# Reading a nanobody interface with FapA, variant by variant

A helical tryptophan, in the company of other aromatic and charged side chains, is the landmark of this site on FapA, the FruA-associating protein from Cystobacterineae. The binder is a nanobody (VHH). All structures and binding effects here are inferred by computation, not measured.

Target sequence: MNQVEPTPQVAGWLRMRASQWLTTAQKDFNAALFARDGSEASFDRYADARSELDSAEAWALRVSEFLAHVR

Starting nanobody: QLQLQESGPGLVKPSETLSLTCTVSGGSVSDRYSEWGWIRQPPGKGLEWIGHIAGGVLTNYNPSLENRVTISVDTSKNQFSLKLSSVTAADTAVYYCARIDPLGRSPYDFDVRGQGTLVTVSS

Numbering runs sequentially along each chain. Each variant is made from, and compared with, the template, meaning the best design so far. Mutations always belong to the binder.

## p.Ile100Val

What does shortening this CDR3 side chain do?

Prediction: Binding is expected to stay about the same, so the start remains the template. Neither design docks reliably, leaving no contacts to interpret.

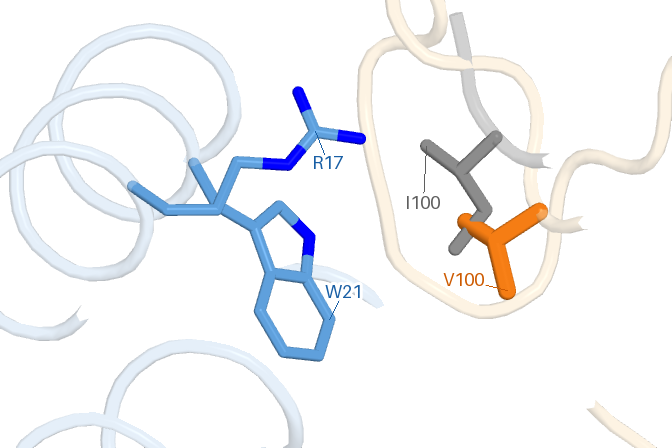
The p.Ile100Val site, with the old side chain gray, the new one orange, and target Arg17 and Trp21 blue. Each close-up shows one of several predicted models, with close polar atoms joined by dashes; the discussion ignores those that don't recur across predictions.

## p.Gly55Phe + p.Leu58Ile

What if CDR2 gains an aromatic ring and a differently branched side chain?

Prediction: The pair is predicted to strengthen binding greatly and enters the template. The nanobody now has a credible placement. Its Phe55 rests against target Val4, Glu5, Pro6, Val10 and Phe66, while its Ile58 meets target Leu14, Trp59, Arg62, Val63 and Phe66. Covering this largely hydrophobic surface probably helps, though neither mutation can be credited alone.

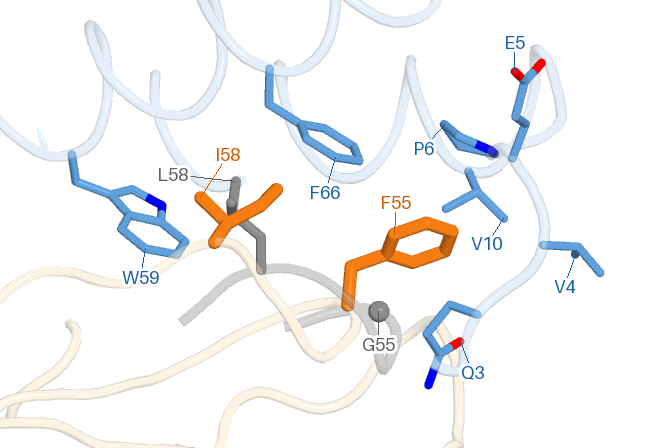
The p.Gly55Phe + p.Leu58Ile sites with target Pro6, Val10, Trp59 and Phe66.

## p.Tyr108His

How does a smaller, polar ring fare in CDR3?

Prediction: Computed affinity is higher, and the mutation is kept. Tyrosine only leans on target Glu52, whereas histidine also hydrogen-bonds to it, plausibly suiting the carboxylate better. Hydrogen bonds also appear from binder Asn60 to target Arg62, and between the backbones of binder Arg105 and target Trp21.

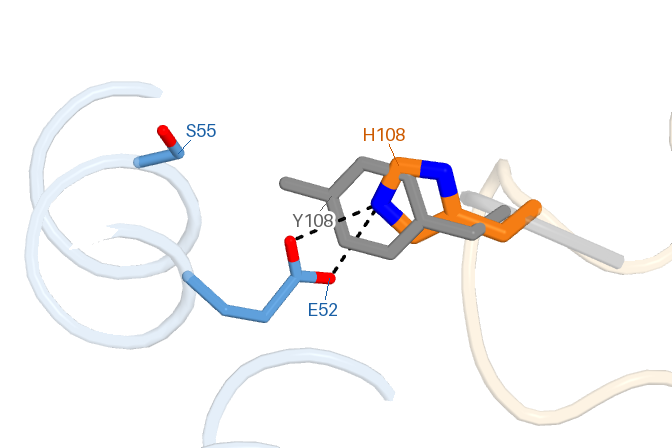
The p.Tyr108His site with target Glu52 and Ser55.

## p.Gly104Asp

Can this CDR3 glycine become an acid beside target Arg17?

Prediction: Modelled affinity is far lower, so glycine stays. The backbone hydrogen bond to target Arg17 persists without a new salt bridge, while binder Asn60 loses its bond to target Arg62 and binder Ser106 leaves target Trp21. The loop may need glycine's small size or backbone freedom.

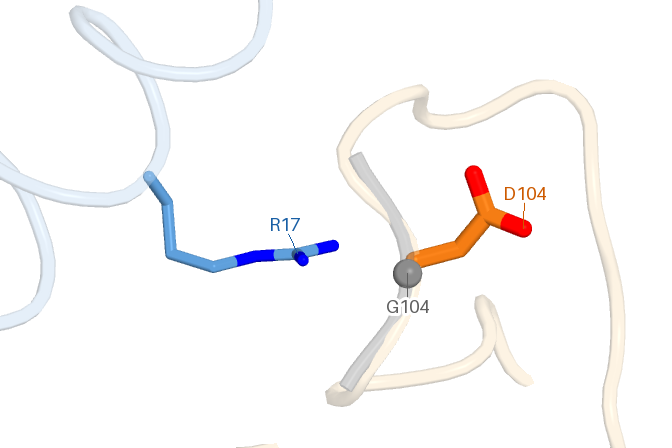
The p.Gly104Asp site with target Arg17.

## p.Ser34Asp + p.Ile58Val

What follows from adding charge to CDR1 while trimming CDR2?

Prediction: Together they are predicted to weaken binding sharply, and both are dropped. Binder position 34 only grazes target Trp13 either way. At 58, valine picks up target Val63 but no longer reaches Leu14. Lost packing or a poorly accommodated charge could be responsible.

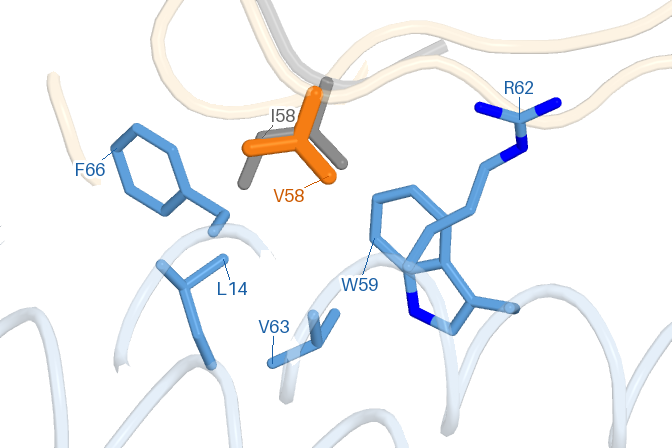
The p.Ile58Val site with target Leu14, Trp59, Val63 and Phe66.

## p.Arg32Asp + p.Asp101His

Do the charges at these CDR1 and CDR3 positions matter?

Prediction: Expected affinity hardly moves, and the template stands. Binder Asp32 keeps the contact with target Val10 and adds Met1. Binder position 101 still bonds to target Arg17 through its backbone, which may explain the tolerance there.

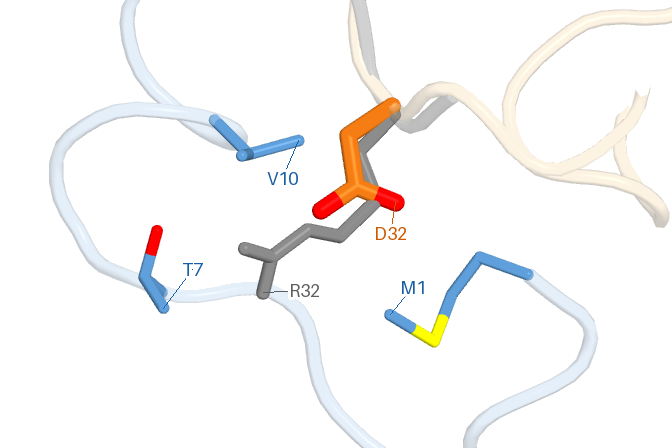
The p.Arg32Asp site with target Met1, Thr7 and Val10.

## p.Leu103Val

What happens when this CDR3 leucine shrinks?

Prediction: Modelled binding is essentially unchanged, so leucine remains. Both side chains merely brush target Arg17, suggesting little to gain or lose.

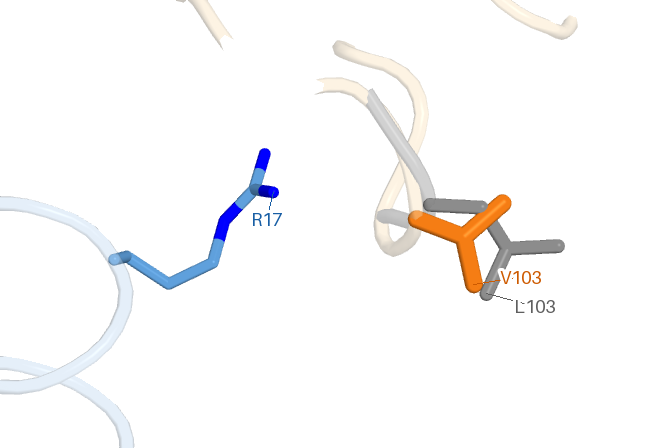
The p.Leu103Val site with target Arg17.

## p.Asn60Thr

Can a hydroxyl replace this CDR2 amide?

Prediction: Computed affinity is similar, and the template is retained. Threonine stays against target Trp59 but gives up asparagine's contact with Trp21 and hydrogen bond to Arg62. That bond therefore seems dispensable.

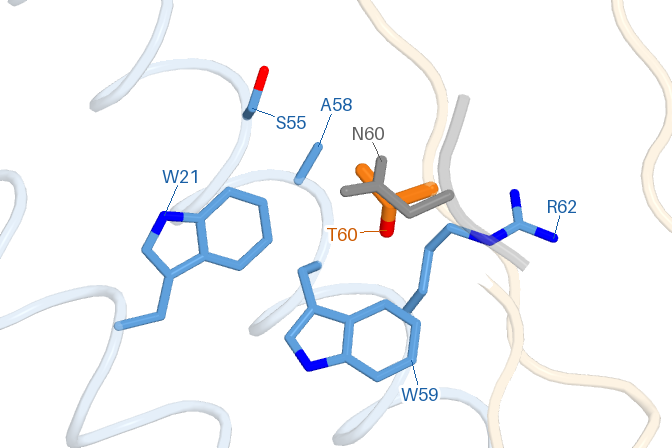
The p.Asn60Thr site with target Trp21, Trp59 and Arg62.

## p.Phe55Thr

How does a small polar residue compare with the CDR2 ring?

Prediction: Threonine is predicted to weaken binding and is set aside. In the current template, phenylalanine spans target Asn2, Pro6, Val10 and Phe66. Threonine touches only target Leu14, probably leaving this hydrophobic patch underfilled.

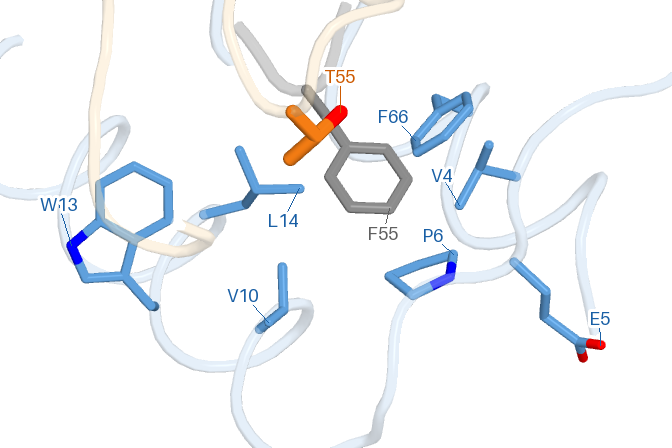
The p.Phe55Thr site with target Pro6, Val10, Leu14 and Phe66.

## p.Phe55Tyr

And if the ring gains a hydroxyl?

Prediction: Expected binding holds level, so phenylalanine stays. Tyrosine still covers target Pro6, Val10 and Phe66, trading Asn2 for Leu14. The shared hydrophobic bulk appears to be what counts.

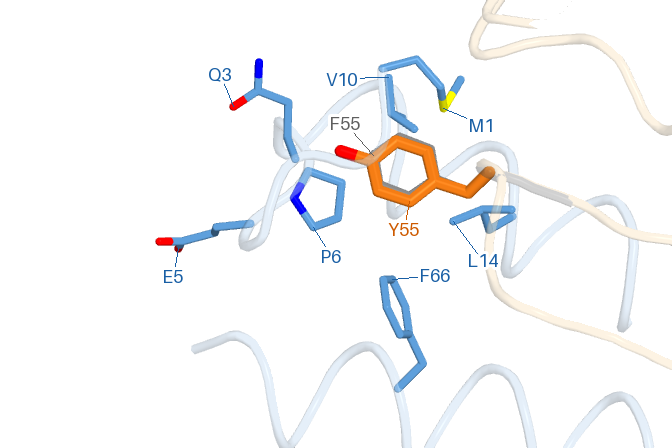
The p.Phe55Tyr site with target Pro6, Val10, Leu14 and Phe66.

## p.Pro107Tyr

What does an aromatic ring do in place of this CDR3 proline?

Prediction: Modelled affinity is lower, and proline is kept. Proline touches only target Trp21, while tyrosine also reaches Arg17 and hydrogen-bonds to Trp59. However, target Trp21 loses its backbone bond with binder Arg105 and its contact with binder Ser106. The additions may come at the cost of loop shape.

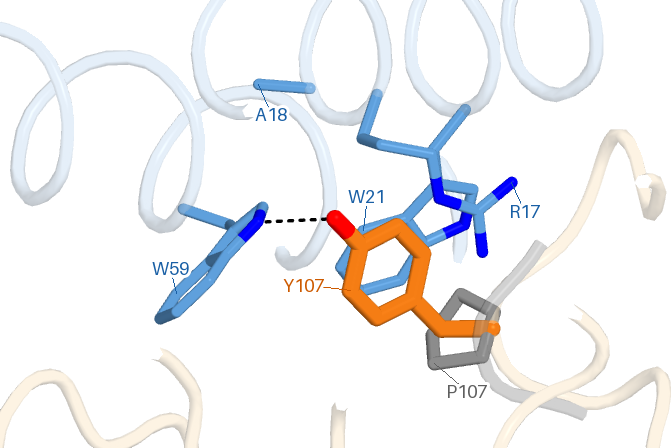
The p.Pro107Tyr site with target Arg17, Trp21 and Trp59.

## p.Pro107Val

How about valine, which is closer to proline in size?

Prediction: This is predicted to weaken binding greatly, so the template stands. Valine still touches target Trp21, but binder Arg105 and Ser106 lose the same interactions as before. Both replacements suggest that proline's constrained backbone holds its neighbours in place.

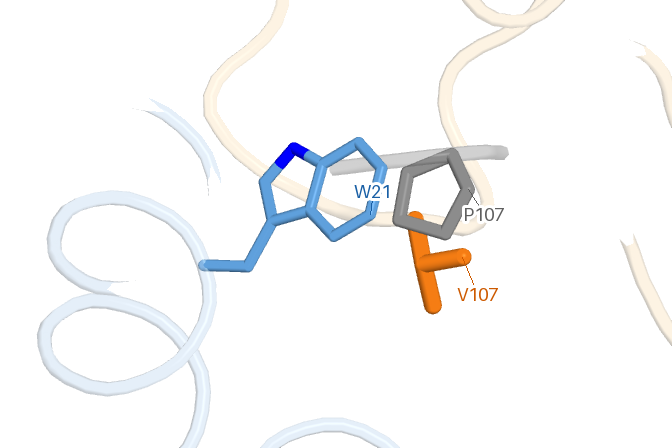
The p.Pro107Val site with target Trp21.

## p.Arg32Phe

Does a hydrophobic ring suit this CDR1 position?

Prediction: Computed affinity falls, and arginine remains. Either residue lies against target Val10, so the local contact does not explain the result. The cost may be indirect, since binder Asn60, Arg105 and Ser106 lose interactions with target Trp21.

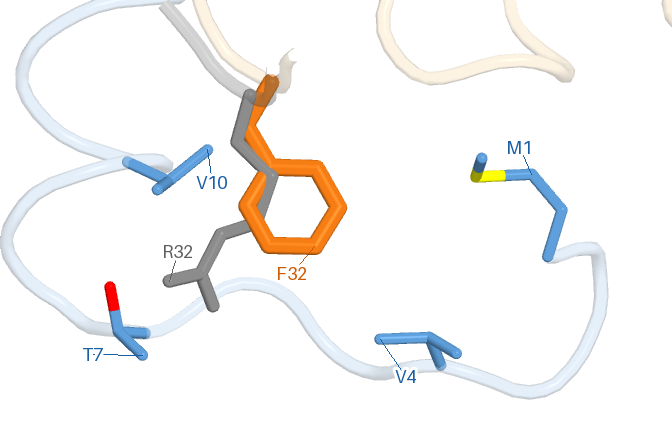
The p.Arg32Phe site with target Val4, Thr7 and Val10.

## p.Glu35Asp + p.Ile58Leu

What comes of a shorter CDR1 acid combined with leucine in CDR2?

Prediction: Weaker binding is expected, and neither mutation is kept. Binder Asp35 preserves the salt bridge to target Arg17 but loses Trp13. Leucine retains isoleucine's partners and adds target Val63. The whole nanobody shifts, taking its Arg32 and Tyr33 off target Val10, and the mutations' effects cannot be separated.

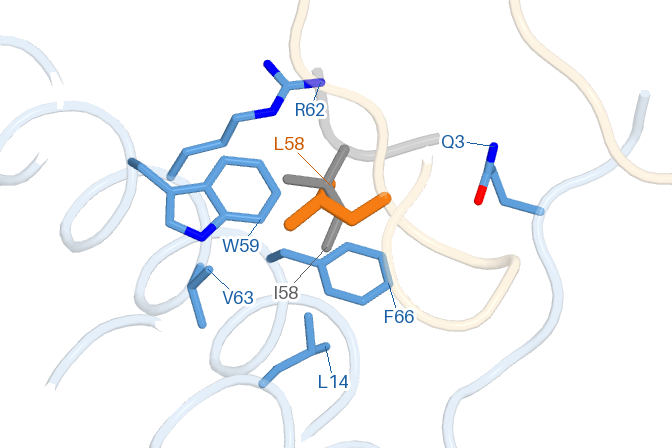
The p.Ile58Leu site with target Leu14, Trp59, Val63 and Phe66.

## p.Asn60Gln

What if the CDR2 amide grows by one carbon?

Prediction: Glutamine is predicted to strengthen binding and joins the template. It stays against target Trp21 and Trp59, while its hydrogen bond moves from target Arg62 to the backbone of target Ser55. Asparagine also makes that backbone bond in some poorer variants, so the benefit may lie in reaching it more comfortably.

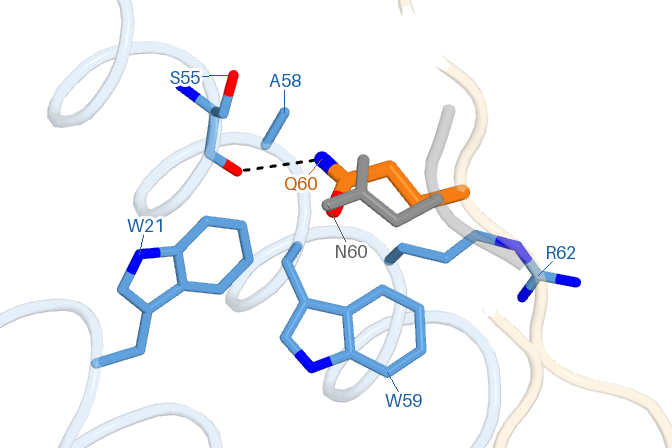
The p.Asn60Gln site with target Trp21, Ser55, Trp59 and Arg62.

## p.Arg105Ser

Can serine stand in for this long CDR3 side chain?

Prediction: Modelled affinity is comparable, leaving the template as it is. A hydrogen bond to target Thr24 replaces packing against it, and the backbone bond with target Trp21 survives.

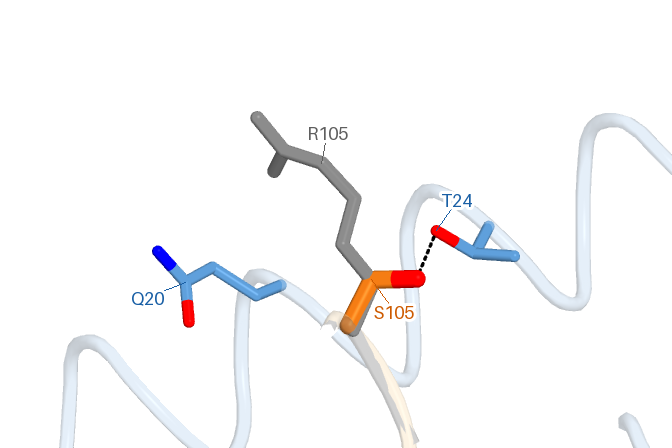
The p.Arg105Ser site with target Gln20 and Thr24.

## p.Arg105Glu

What does reversing the charge there do?

Prediction: Little change in binding is expected, and arginine stays. Glutamate both touches and hydrogen-bonds to target Thr24, keeping the backbone bond with target Trp21. The main chain seems more important here than charge.

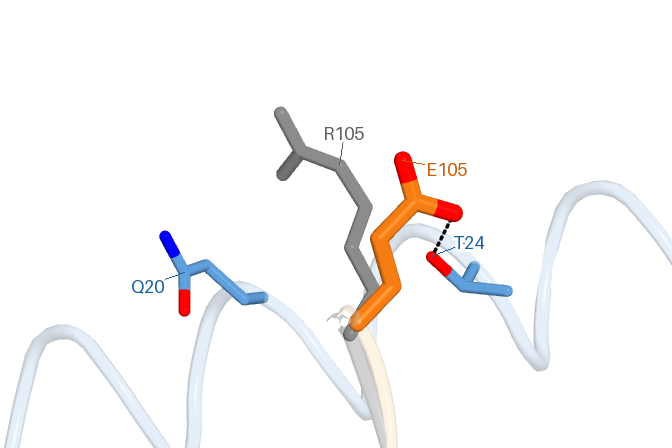
The p.Arg105Glu site with target Gln20 and Thr24.

## p.Phe55Lys + p.Ser106Arg

How do added positive charges in CDR2 and CDR3 fare?

Prediction: Computed affinity is far lower, and the pair is discarded. In the template, Phe55 covers the target patch around Val10 and Phe66, and binder Ser106 touches target Trp21. The variant cannot be placed reliably. Long, charged side chains plausibly suit these surfaces poorly, but either mutation could be to blame.

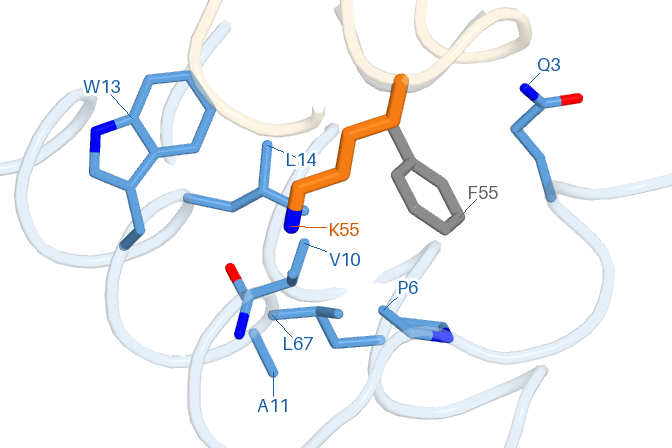
The p.Phe55Lys site, overlaid on the template's binding position, with target Pro6, Val10, Trp13 and Leu14.

## p.Ala54Val + p.Phe55Leu

What if hydrophobic bulk is redistributed within CDR2?

Prediction: Modelled binding stays about level, and the template is unchanged. Valine adds target Trp13 to alanine's contact with Trp59. Leucine keeps target Val10 and Phe66 but loses Gln3, Pro6 and Leu14. One change may offset the other.

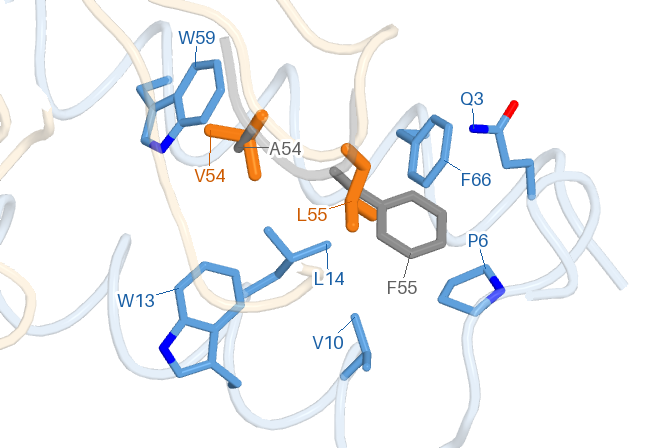
The p.Ala54Val + p.Phe55Leu sites with target Val10, Trp13, Trp59 and Phe66.

## What FapA asks of a binder

The best design carries p.Gly55Phe + p.Leu58Ile + p.Asn60Gln + p.Tyr108His. Its predicted affinity is far higher than the start's, and its interface is modelled with confidence.

Final nanobody: QLQLQESGPGLVKPSETLSLTCTVSGGSVSDRYSEWGWIRQPPGKGLEWIGHIAFGVITQYNPSLENRVTISVDTSKNQFSLKLSSVTAADTAVYYCARIDPLGRSPHDFDVRGQGTLVTVSS

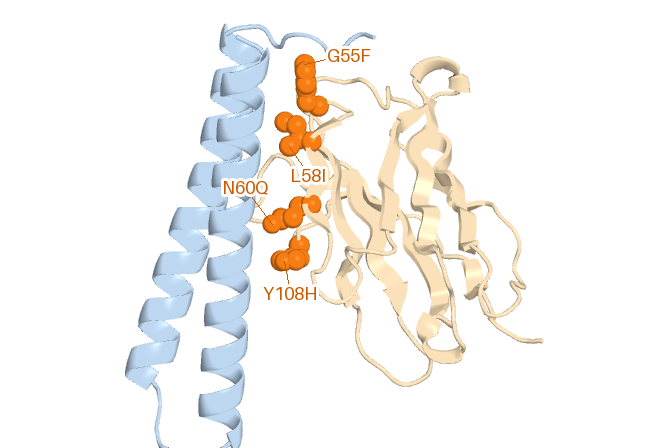
The whole final complex, with the target pale blue, the binder pale orange, and side chains that differ from the start as orange spheres.

In CDR2, the predictions favor hydrophobic coverage: phenylalanine or tyrosine at 55 over target Pro6, Val10 and Phe66, and isoleucine at 58 against target Leu14 and Trp59, although 58 is never varied alone. Glutamine is preferred at 60, where it touches target Trp21 and Trp59 and bonds to the target's Ser55 backbone.

In CDR3, they favor histidine at 108 as a partner for target Glu52, along with binder Gly104 and Pro107, which probably shape the loop for backbone bonds to target Arg17 and Trp21. In CDR1, binder Glu35 adds a salt bridge to that arginine. Binder positions 103 and 105 tolerate the replacements tried.

The predictions argue against a small polar residue at binder position 55, phenylalanine at 32, and replacing the glycine at 104 or proline at 107. They also disfavor positive charges at 55 and 106 together, and the tested pairings of aspartate at 34 or 35 with a change at 58.